Engineer: The target is the Abi-like protein from Pedobacter nyackensis: MCFELLTIGEMSHLYRGLKNNSDKKRIADFFELHPTVFTSWLHTLTYVRNICAHHSRLWNRDLAIEPELLIKPKGNWITTRYENNKRVFYFLCVLRYLLNRANPNNTMQTKIENLFLKYPTIPIKFLGIPSDGNGNLLNWKLEKIWQ

The starting antibody Fv, numbered sequentially along each chain, is: VH: DVQLQESGPSLVKPSQTLSLTCSVTGDSVLSRIWSWIRKFPGNRLEYMGFVYIIGETEYNPSLKSRISITRDTSKNQYYLDLNSVTTEDTATYYCANGFGDYWGQGTLVTVSA VL: DIVLTQSPATLSVTPGNSVSLSCRASQSVDKYLHWYQQKSHESPRLLIKYATDRMSGIPSRFSGSGSGTDFTLSINSVETEDFGMYFCQQFDDQPWTFGGGTKLEIK

Predicted starting complex, target first:
């Protein structure tokens, strides 16, 4: 997870340095995103990378810097019930979406599952996965970006 | 529920700086991209610019040398400063989030001697 | 700058009739176009995002269509609360721009 953030962090630095809007649009189009949304998501990736570099906790907290929400990506995405951009689960969806374009063979879903199998006393709900009306966690693995 | 409210002077003299405040309630000023938009007499709308959640800005080139958009996270506010105003800057000024799903009520600012 | 040309400038309609408002862009804006309503003494209200996606709480009589350069806002069976100004706005390329508006008024 932090390895992928280092690669995308370098992309974020280069993207922000571009002066030509046409080049910015081409790069965002590769990810099937609006350029302003892509910029916002790269800002959030840098923020999360810095949390990881300081060995700070990500789960069960609200993020101080939140990814842009209103204009959704054109590619496979999540349903509205998962759109809580203050929690790390939404950020994991952002990262998975970007990784699916950059590395379609990524194993991010498996890594998340294995983490919670290895540490069964830490509830997966602390990522901020939404619940149904009965308090049961939604099955996030049914969302297209995770399949 | 997100609410936005503009505040500031209704009358500004030519060559002065127009300074407006947007107070955000119901969410953090860090949760969204925030913008300023103005409506001139005659119903012409102009997107003035916006600020990203980390403080970087995008400004309309027609205003680039005169405009500044800033934030204060402790007050949950963001600001417009427009330098060297003329009577042509007379307009109703709106704060809004960047993609326009929340708007303030607008404040009329008149620039006259 | 991308110019959005809205036509007609004024549209007079009897309540109950259906109307279509046009927005034409000087170059393709893909689907990065919003439609707003602004009634007298009110702030703009986002009706349609992304050219076609009706916002929550907007009556189903409003619909948006089009992509690229030609966009249409349709109002089926206009009601008296629908009178006012309608603006399109592109957010494909900076600076983001608005159309000149269409005034919808009672006939």
């Amino acid at each position: 997870m932090c390895f992928e953030l280092l690669t995308i962090g370098e992309m974020s630095h280069l993207y922000r340095g571009l002066k030509n809007n046409s080049d910015k649009k081409r790069i965002a189009d590769f990810f099937e995103l609006h350029p302003t949304v892509f910029t916002s998501w790269l800002h959030t990736l840098t923020y999360v990378r810095n949390i990881c570099a300081h060995h700070s906790r990500l789960w069960n907290r609200d993020l101080a810097i939140e990814p842009e929400l209103l204009i959704k990506p054109k590619g496979n995405w999540i349903t509205t019930r998962y759109e809580n951009n203050k929690r790390v689960f939404y950020f994991l969806c952002v990262l998975r979406y970007l990784l699916n374009r950059a590395n379609p063979n990524n194993t991010m879903q498996t890594k998340i599952e294995n983490l919670f199998l290895k540490y069964p006393t830490i509830p997966i709900k602390f990522l901020g996965i939404p619940s149904d009306g009965n308090g049961n966690l939604l099955n996030w693995k049914l969302e297209k970006i995770w399949q | 529920d997100v609410q936005l409210q503009e505040s500031g002077p209704s009358l500004v003299k030519p060559s002065q700086t127009l300074s407006l405040t947007c107070s955000v309630t119901g969410d953090s000023v860090l949760s969204r991209i925030w913008s300023w938009i103005r409506k001139f007499p005659g119903n012409r709308l102009e997107y003035m610019g916006f600020v990203y959640i980390i403080g970087e800005t995008e400004y309309n080139p027609s205003l680039k040398s005169r405009i500044s958009i800033t934030r204060d996270t402790s007050k949950n506010q963001y600001y417009l400063d427009l330098n060297s105003v003329t009577t042509e800057d007379t307009a109703t000024y709106y704060c809004a989030n960047g993609f326009g799903d929340y708007w303030g009520q607008g404040t009329l600012v008149t620039v006259s001697a | 700058d991308i110019v959005l040309t809205q036509s007609p400038a004024t549209l007079s309609v009897t309540p109950g009739n259906s109307v279509s408002l046009s927005c034409r862009a000087s170059q393709s804006v893909d689907k990065y176009l919003h439609w707003y309503q602004q009634k007298s003494h009110e702030s703009p209200r986002l009706l349609i995002k992304y050219a076609t996606d009706r916002m929550s709480g907007i009556p189903s009589r409003f619909s948006g269509s089009g992509s690229g350069t030609d966009f249409t806002l349709s109002i089926n069976s206009v009601e008296t609360e629908d009178f006012g100004m309608y603006f399109c706005q592109q957010f494909d390329d900076q600076p983001w721009t608005f159309g000149g508006g269409t005034k919808l008024e009672i006939k």

Analyst: All structures and effects here come from comparing computed models of the interface, not from measurements.

Engineer: The first step pairs H:p.Ile54Asp in the heavy chain's CDR-H2 with L:p.Tyr32Phe in the light chain's CDR-L1. What happens?

Analyst: Predicted binding is far weaker, so the starting design remains the template, our running best. There, H:Ile54 rests against target His43 and L:Tyr32 against target His34; target residues carry no prefix. The variant cannot be placed reliably. Burying a charge or losing the hydroxyl could be responsible.

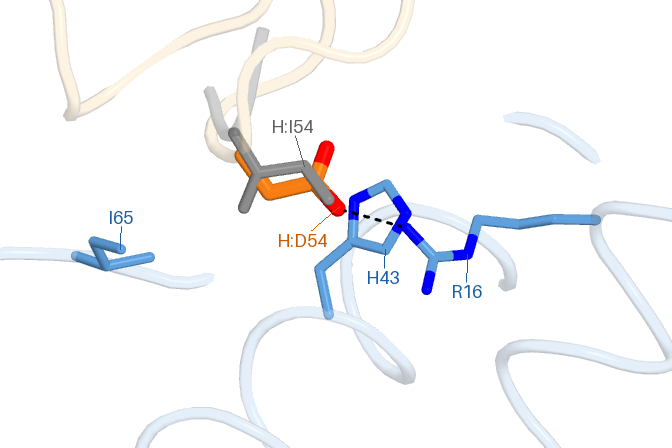
H:p.Ile54Asp near Arg16, His43 and Ile65, with the old side chain gray, the new orange and target residues blue. In every panel, a dashed line is a polar contact in that particular model; the text counts only contacts that most of the models share.

Engineer: What about H:p.Ile53Val and H:p.Ile54Leu in CDR-H2?

Analyst: Predicted binding is stronger, and both enter the template. H:Val53 keeps Ile65 and adds His43, while H:Leu54 keeps His43 and adds Thr46. CDR-H1 gains contacts with Glu66 and Glu68, although some with Leu70, Ile71 and Lys74 disappear elsewhere. Reshaping the hydrophobic pair may seat the heavy chain better.

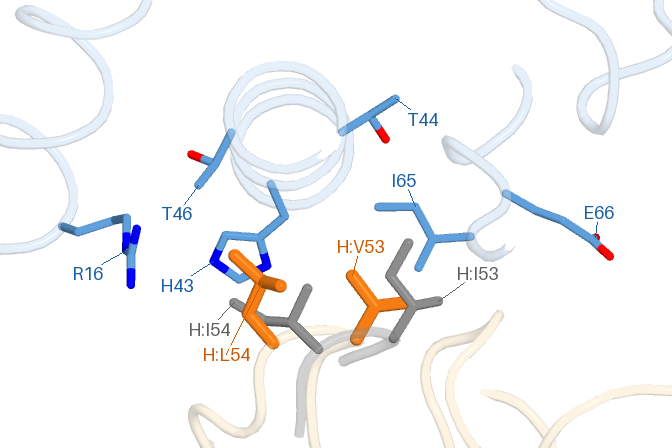
H:p.Ile53Val and H:p.Ile54Leu near His43, Thr46 and Ile65.

Engineer: And L:p.Tyr50Arg in CDR-L2 with L:p.Trp96Ala in CDR-L3?

Analyst: They weaken predicted binding sharply, leaving no dependable pose. In the template, L:Tyr50 lies against Ile71 and L:Trp96 against Thr36. Neither flexible, charged arginine nor tiny alanine is likely to replace those aromatic surfaces.

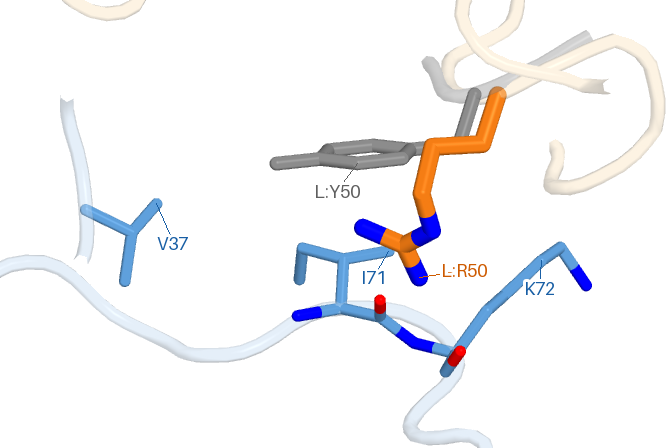
L:p.Tyr50Arg overlaid on the template's pose, near Ile71 and Lys72.

Engineer: How do H:p.Asp27Ser and H:p.Arg32Gln in CDR-H1 fare with H:p.Tyr52Lys in CDR-H2 and L:p.Asp30Lys in CDR-L1?

Analyst: Modelled binding is much weaker, and the placement uncertain. Any relief of repulsion between H:Asp27 and Glu66 is apparently outweighed. The step removes the charge behind H:Arg32's salt bridge to Glu66, and the H:Tyr52 ring covering Thr36, Thr39 and His43. L:Asp30 only grazes Lys74 beforehand.

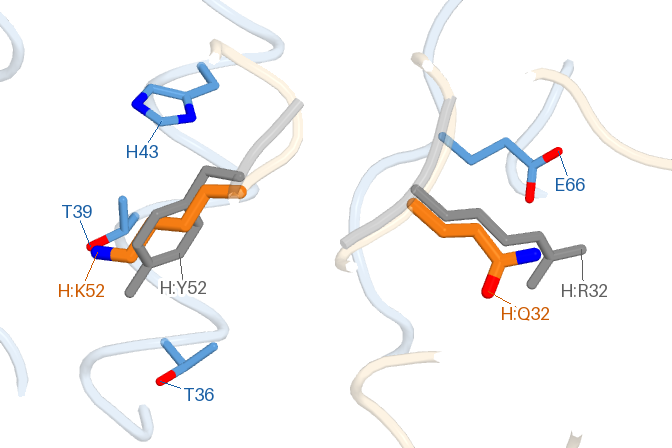
H:p.Tyr52Lys and H:p.Arg32Gln on the template's pose, near Thr36, His43 and Glu66.

Engineer: What follows from H:p.Ser31Gly in CDR-H1 with the reversion H:p.Val53Ile?

Analyst: Predicted binding is about the same, so the template stays. Glycine loses serine's packing against Glu66 but keeps the backbone-to-backbone hydrogen bond, which needs no side chain. H:Arg32 also loses its Glu66 packing. Isoleucine, like valine, meets His43 and Ile65.

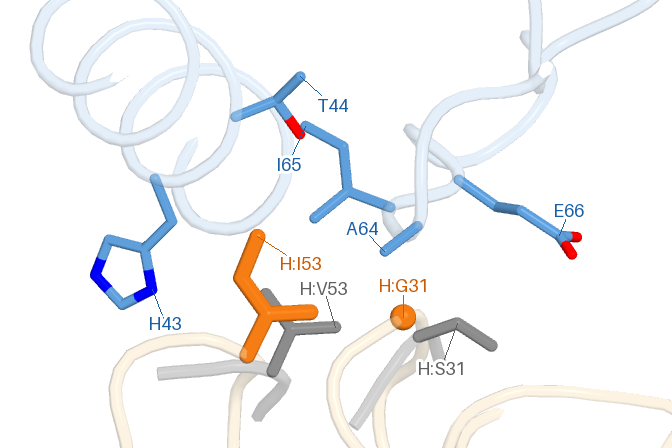
H:p.Val53Ile and H:p.Ser31Gly near His43, Ile65 and Glu66.

Engineer: Suppose H:p.Val53Ile comes with H:p.Ser31Asn and, in CDR-L3, L:p.Asp92Tyr and L:p.Trp96Gln?

Analyst: Far weaker binding is predicted, without a trustworthy pose. Since H:Ile53 is tolerated in the previous step, suspicion falls on losing L:Asp92's salt bridge to Lys25, losing the tryptophan against Thr36, or placing asparagine beside Glu66.

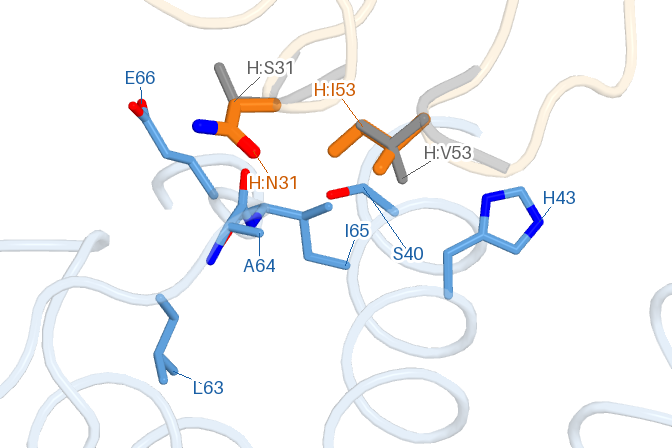
H:p.Val53Ile and H:p.Ser31Asn on the template's pose, near His43, Ile65 and Glu66.

Engineer: And H:p.Ile33Glu in CDR-H1 with H:p.Tyr52Leu?

Analyst: Predicted binding becomes much weaker, and the new contacts are unresolved. H:Ile33 sits against Glu68, where glutamate would probably be repelled. Leucine may also cover less of the helix bearing Thr36, Thr39 and His43 than tyrosine does.

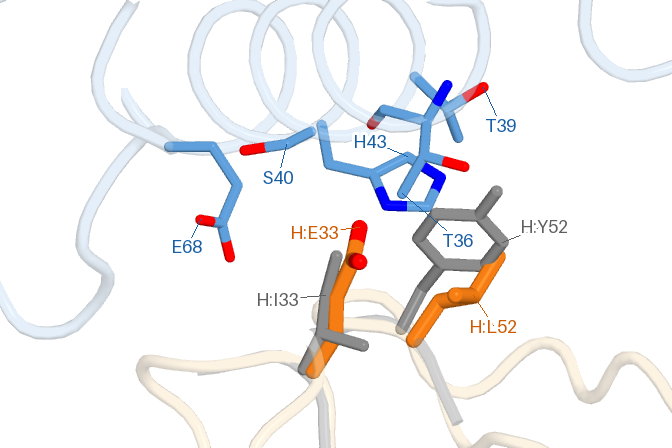
H:p.Tyr52Leu and H:p.Ile33Glu on the template's pose, near Thr36, His43 and Glu68.

Engineer: What about H:p.Phe50Pro and H:p.Tyr52Val in CDR-H2, plus L:p.Tyr50Thr and L:p.Trp96Ser?

Analyst: Expected binding is far weaker, with no settled arrangement. Small side chains replace rings that touch Thr36, Thr39, His43 and Ile71, and proline may distort the backbone. Their effects cannot be separated.

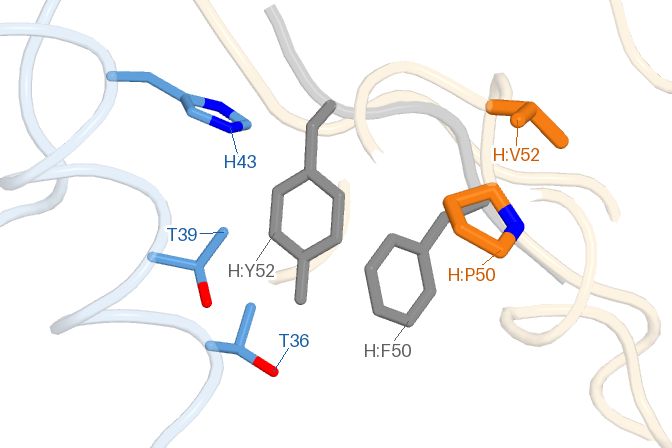
H:p.Tyr52Val and H:p.Phe50Pro on the template's pose, near Thr36, Thr39 and His43.

Engineer: How does H:p.Phe99Gly in CDR-H3 do with L:p.Asp30Tyr?

Analyst: The pair greatly weakens predicted binding and leaves the pose in doubt. H:Phe99 nestles against Thr36, Val37 and Glu68, whereas L:Asp30 hardly reaches Lys74, so the missing phenyl ring is the likelier cause, though unproven.

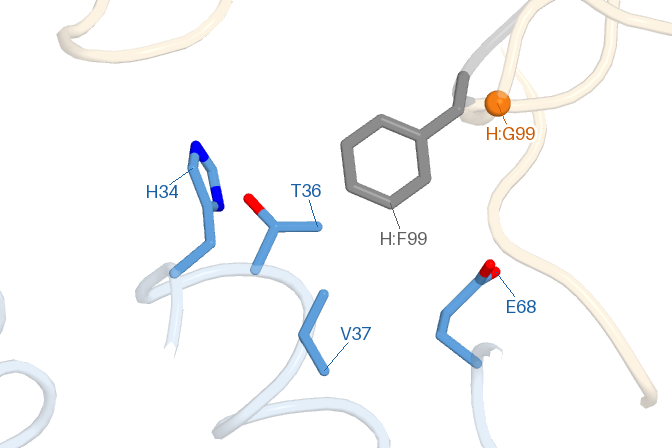
H:p.Phe99Gly on the template's pose, near Thr36, Val37 and Glu68.

Engineer: Take H:p.Glu56Arg in CDR-H2, H:p.Phe99Tyr, L:p.Tyr50Ala and, in CDR-L3, L:p.Phe91Tyr. What then?

Analyst: Binding is predicted to be far weaker, and no reliable complex emerges. H:Glu56 forms a salt bridge with Arg16 and a hydrogen bond with His43, so reversing its charge plausibly brings repulsion. The other changes remove the ring on Ile71 and add hydroxyls to rings beside Val37 and His34.

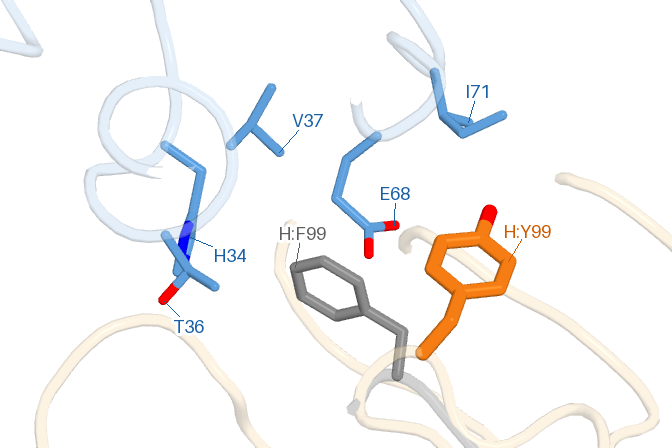
H:p.Phe99Tyr on the template's pose, near His34, Val37 and Glu68.

Engineer: And H:p.Leu30Ala in CDR-H1 with the reversion H:p.Leu54Ile?

Analyst: Predicted binding is essentially unchanged, and the template stays. H:Leu30 only brushes Ala64 and Ile65, and alanine still brushes Ala64. H:Ile54 keeps His43 but trades Thr46 for Ile65. CDR-H1 loses its hydrogen bond and salt bridge to Glu66, so the contacts do not readily explain the tie.

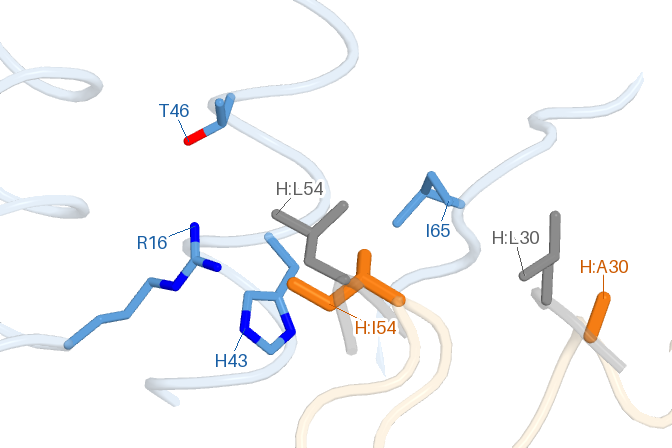
H:p.Leu54Ile and H:p.Leu30Ala with His43, Thr46 and Ile65.

Engineer: What do H:p.Phe50Tyr and H:p.Phe99Tyr do together?

Analyst: They make predicted binding much weaker, with no credible placement. Both phenylalanines touch Thr36, and each gains only a hydroxyl. At least one site may lack the room or a hydrogen-bond partner for it.

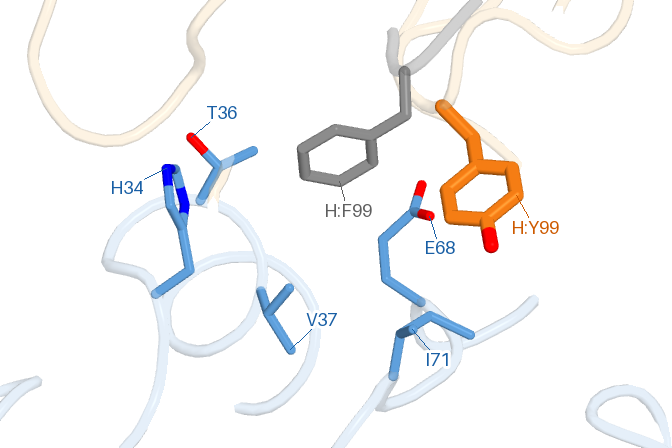
H:p.Phe99Tyr on the template's pose, near Thr36, Val37 and Glu68.

Engineer: How about H:p.Leu30Ala with H:p.Arg32Lys?

Analyst: Stronger binding is predicted, and this becomes the template. H:Ala30 still skims Ala64 and Ile65, and H:Lys32 preserves arginine's packing and salt bridge with Glu66. Elsewhere, L:Asp30 regains a salt bridge to Lys74 while L:Asp53 leaves Ile71. The local contacts alone do not explain the gain.

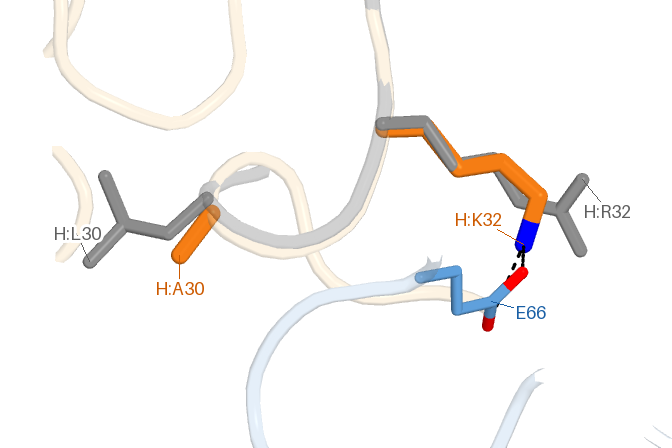
H:p.Arg32Lys and H:p.Leu30Ala with Glu66.

Engineer: And H:p.Ser28Arg in CDR-H1 with L:p.Asp30Arg?

Analyst: Predicted binding holds about level, so neither is adopted. H:Arg28 just reaches Ala64, where serine has no lasting contact. L:Arg30 exchanges the Lys74 salt bridge for one with target Asp29, but approaches positively charged Lys25, perhaps cancelling any benefit.

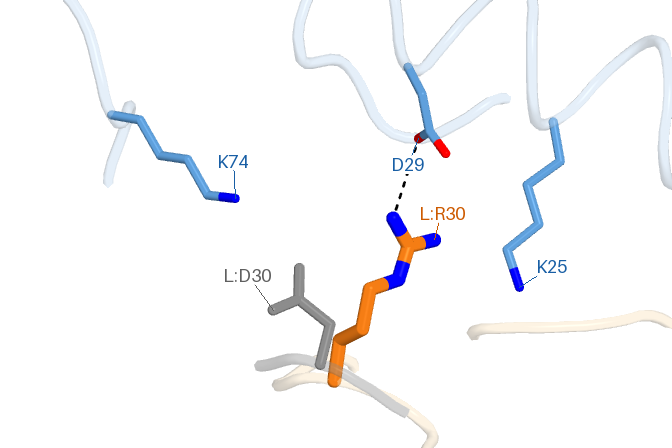
L:p.Asp30Arg near Lys25, Asp29 and Lys74.

Engineer: What if H:p.Ser28Arg and L:p.Asp30Arg come with H:p.Phe50Leu and, in CDR-L1, L:p.Lys31Asp?

Analyst: Predicted binding is stronger, and all four join the template. L:Asp31 forms a salt bridge with Lys72, which lysine scarcely reaches. H:Arg28 hydrogen-bonds to Ala64's backbone, and L:Arg30 pairs with Asp29 despite nearby Lys25 and Lys74. H:Leu50 gives up Thr36, while H:Phe99 and L:Trp96 gain His34 and L:Tyr50 gains a backbone hydrogen bond to Lys72. Matching Lys72's charge is a plausible reason, but the leucine could contribute too.

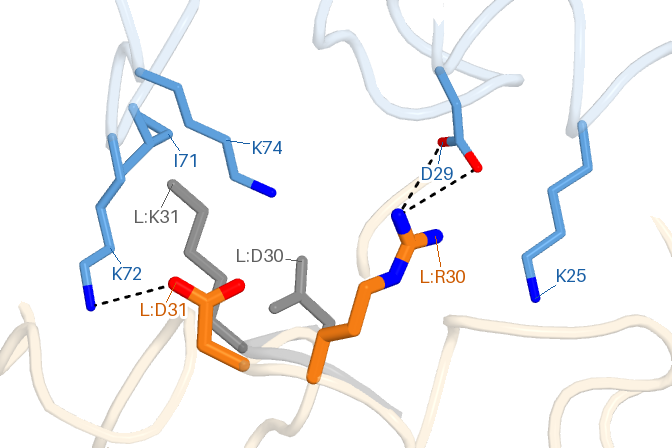
L:p.Asp30Arg and L:p.Lys31Asp near Lys25, Asp29, Lys72 and Lys74.

Engineer: What comes of H:p.Tyr52Thr with L:p.Asp92Trp?

Analyst: Modelled binding is far weaker, and the pose is indeterminate. Threonine probably cannot span Thr36, Thr39 and His43 as tyrosine does. L:Asp92 holds Lys25 through a backbone hydrogen bond and a salt bridge, and tryptophan lacks the charge for the latter.

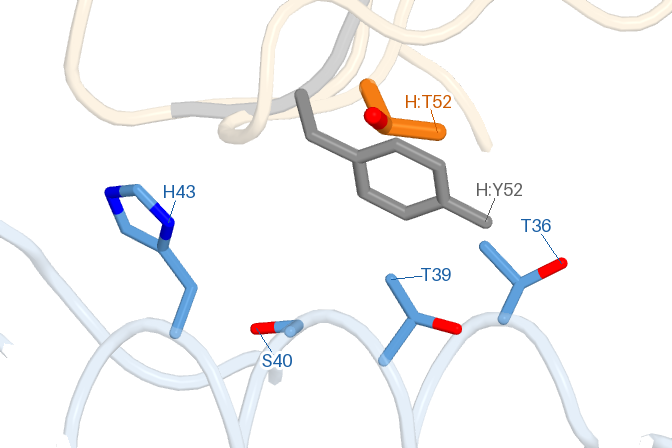
H:p.Tyr52Thr near Thr36, Thr39 and His43.

Engineer: And H:p.Ile33Asn with H:p.Tyr52Gln?

Analyst: Predicted binding is weaker, so the template stands. H:Asn33 only grazes Thr36 and Glu68, replacing isoleucine's packing against Glu68. H:Gln52 keeps His43 but loses both threonines, and H:Leu54 slips off Thr46. These polar replacements seem to fill the interface less well.

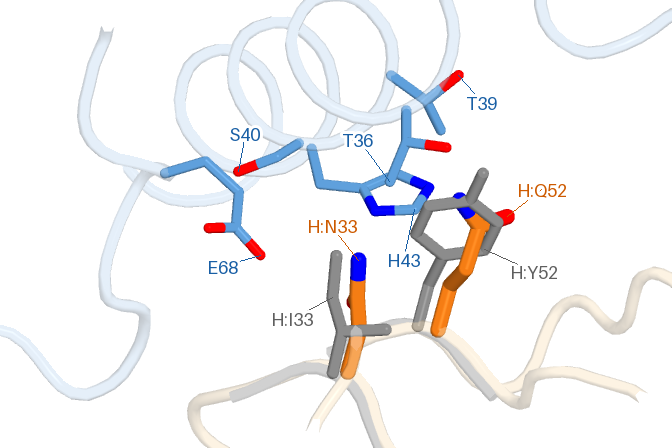
H:p.Tyr52Gln and H:p.Ile33Asn near Thr36, Thr39, His43 and Glu68.

Engineer: Which design is best overall?

Analyst: The current template, carrying H:p.Ser28Arg, H:p.Leu30Ala, H:p.Arg32Lys, H:p.Phe50Leu, H:p.Ile53Val, H:p.Ile54Leu, L:p.Asp30Arg and L:p.Lys31Asp. Its predicted binding is far stronger than the starting design's, with moderate confidence in the interface. Its sequence is: VH: DVQLQESGPSLVKPSQTLSLTCSVTGDRVASKIWSWIRKFPGNRLEYMGLVYVLGETEYNPSLKSRISITRDTSKNQYYLDLNSVTTEDTATYYCANGFGDYWGQGTLVTVSA VL: DIVLTQSPATLSVTPGNSVSLSCRASQSVRDYLHWYQQKSHESPRLLIKYATDRMSGIPSRFSGSGSGTDFTLSINSVETEDFGMYFCQQFDDQPWTFGGGTKLEIK

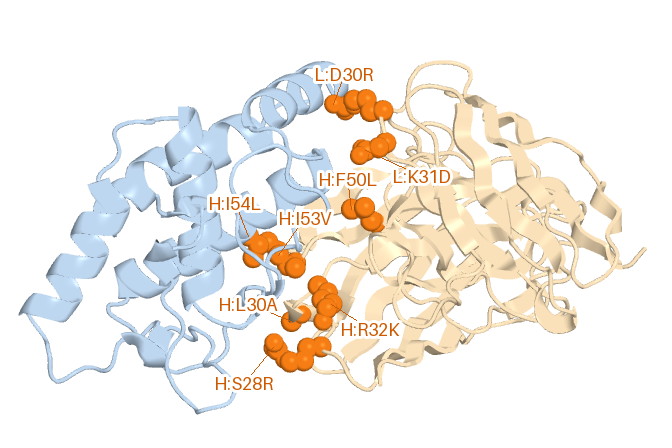
The final complex, with the target pale blue, the binder pale orange and side chains differing from the start as orange spheres.

Engineer: What does this target want from a binder?

Analyst: The predictions favor an aromatic core: H:Tyr52 across Thr36, Thr39 and His43, H:Phe99 against Thr36 and Val37, L:Tyr32, L:Phe91 and L:Trp96 around His34, and L:Tyr50 on Ile71. Aliphatic side chains suit H:53 and H:54 beside His43, and H:33 against Glu68.

Around that core they favor complementary charges: H:Glu56 with Arg16, H:Lys32 with Glu66, L:Asp92 with Lys25 and L:Asp31 with Lys72. Because every step combines changes, individual roles remain inferences. Still, the predictions argue against shrinking the core rings, adding a hydroxyl at H:99, placing acids at H:33 or H:54, and removing the acids at H:56 or L:92.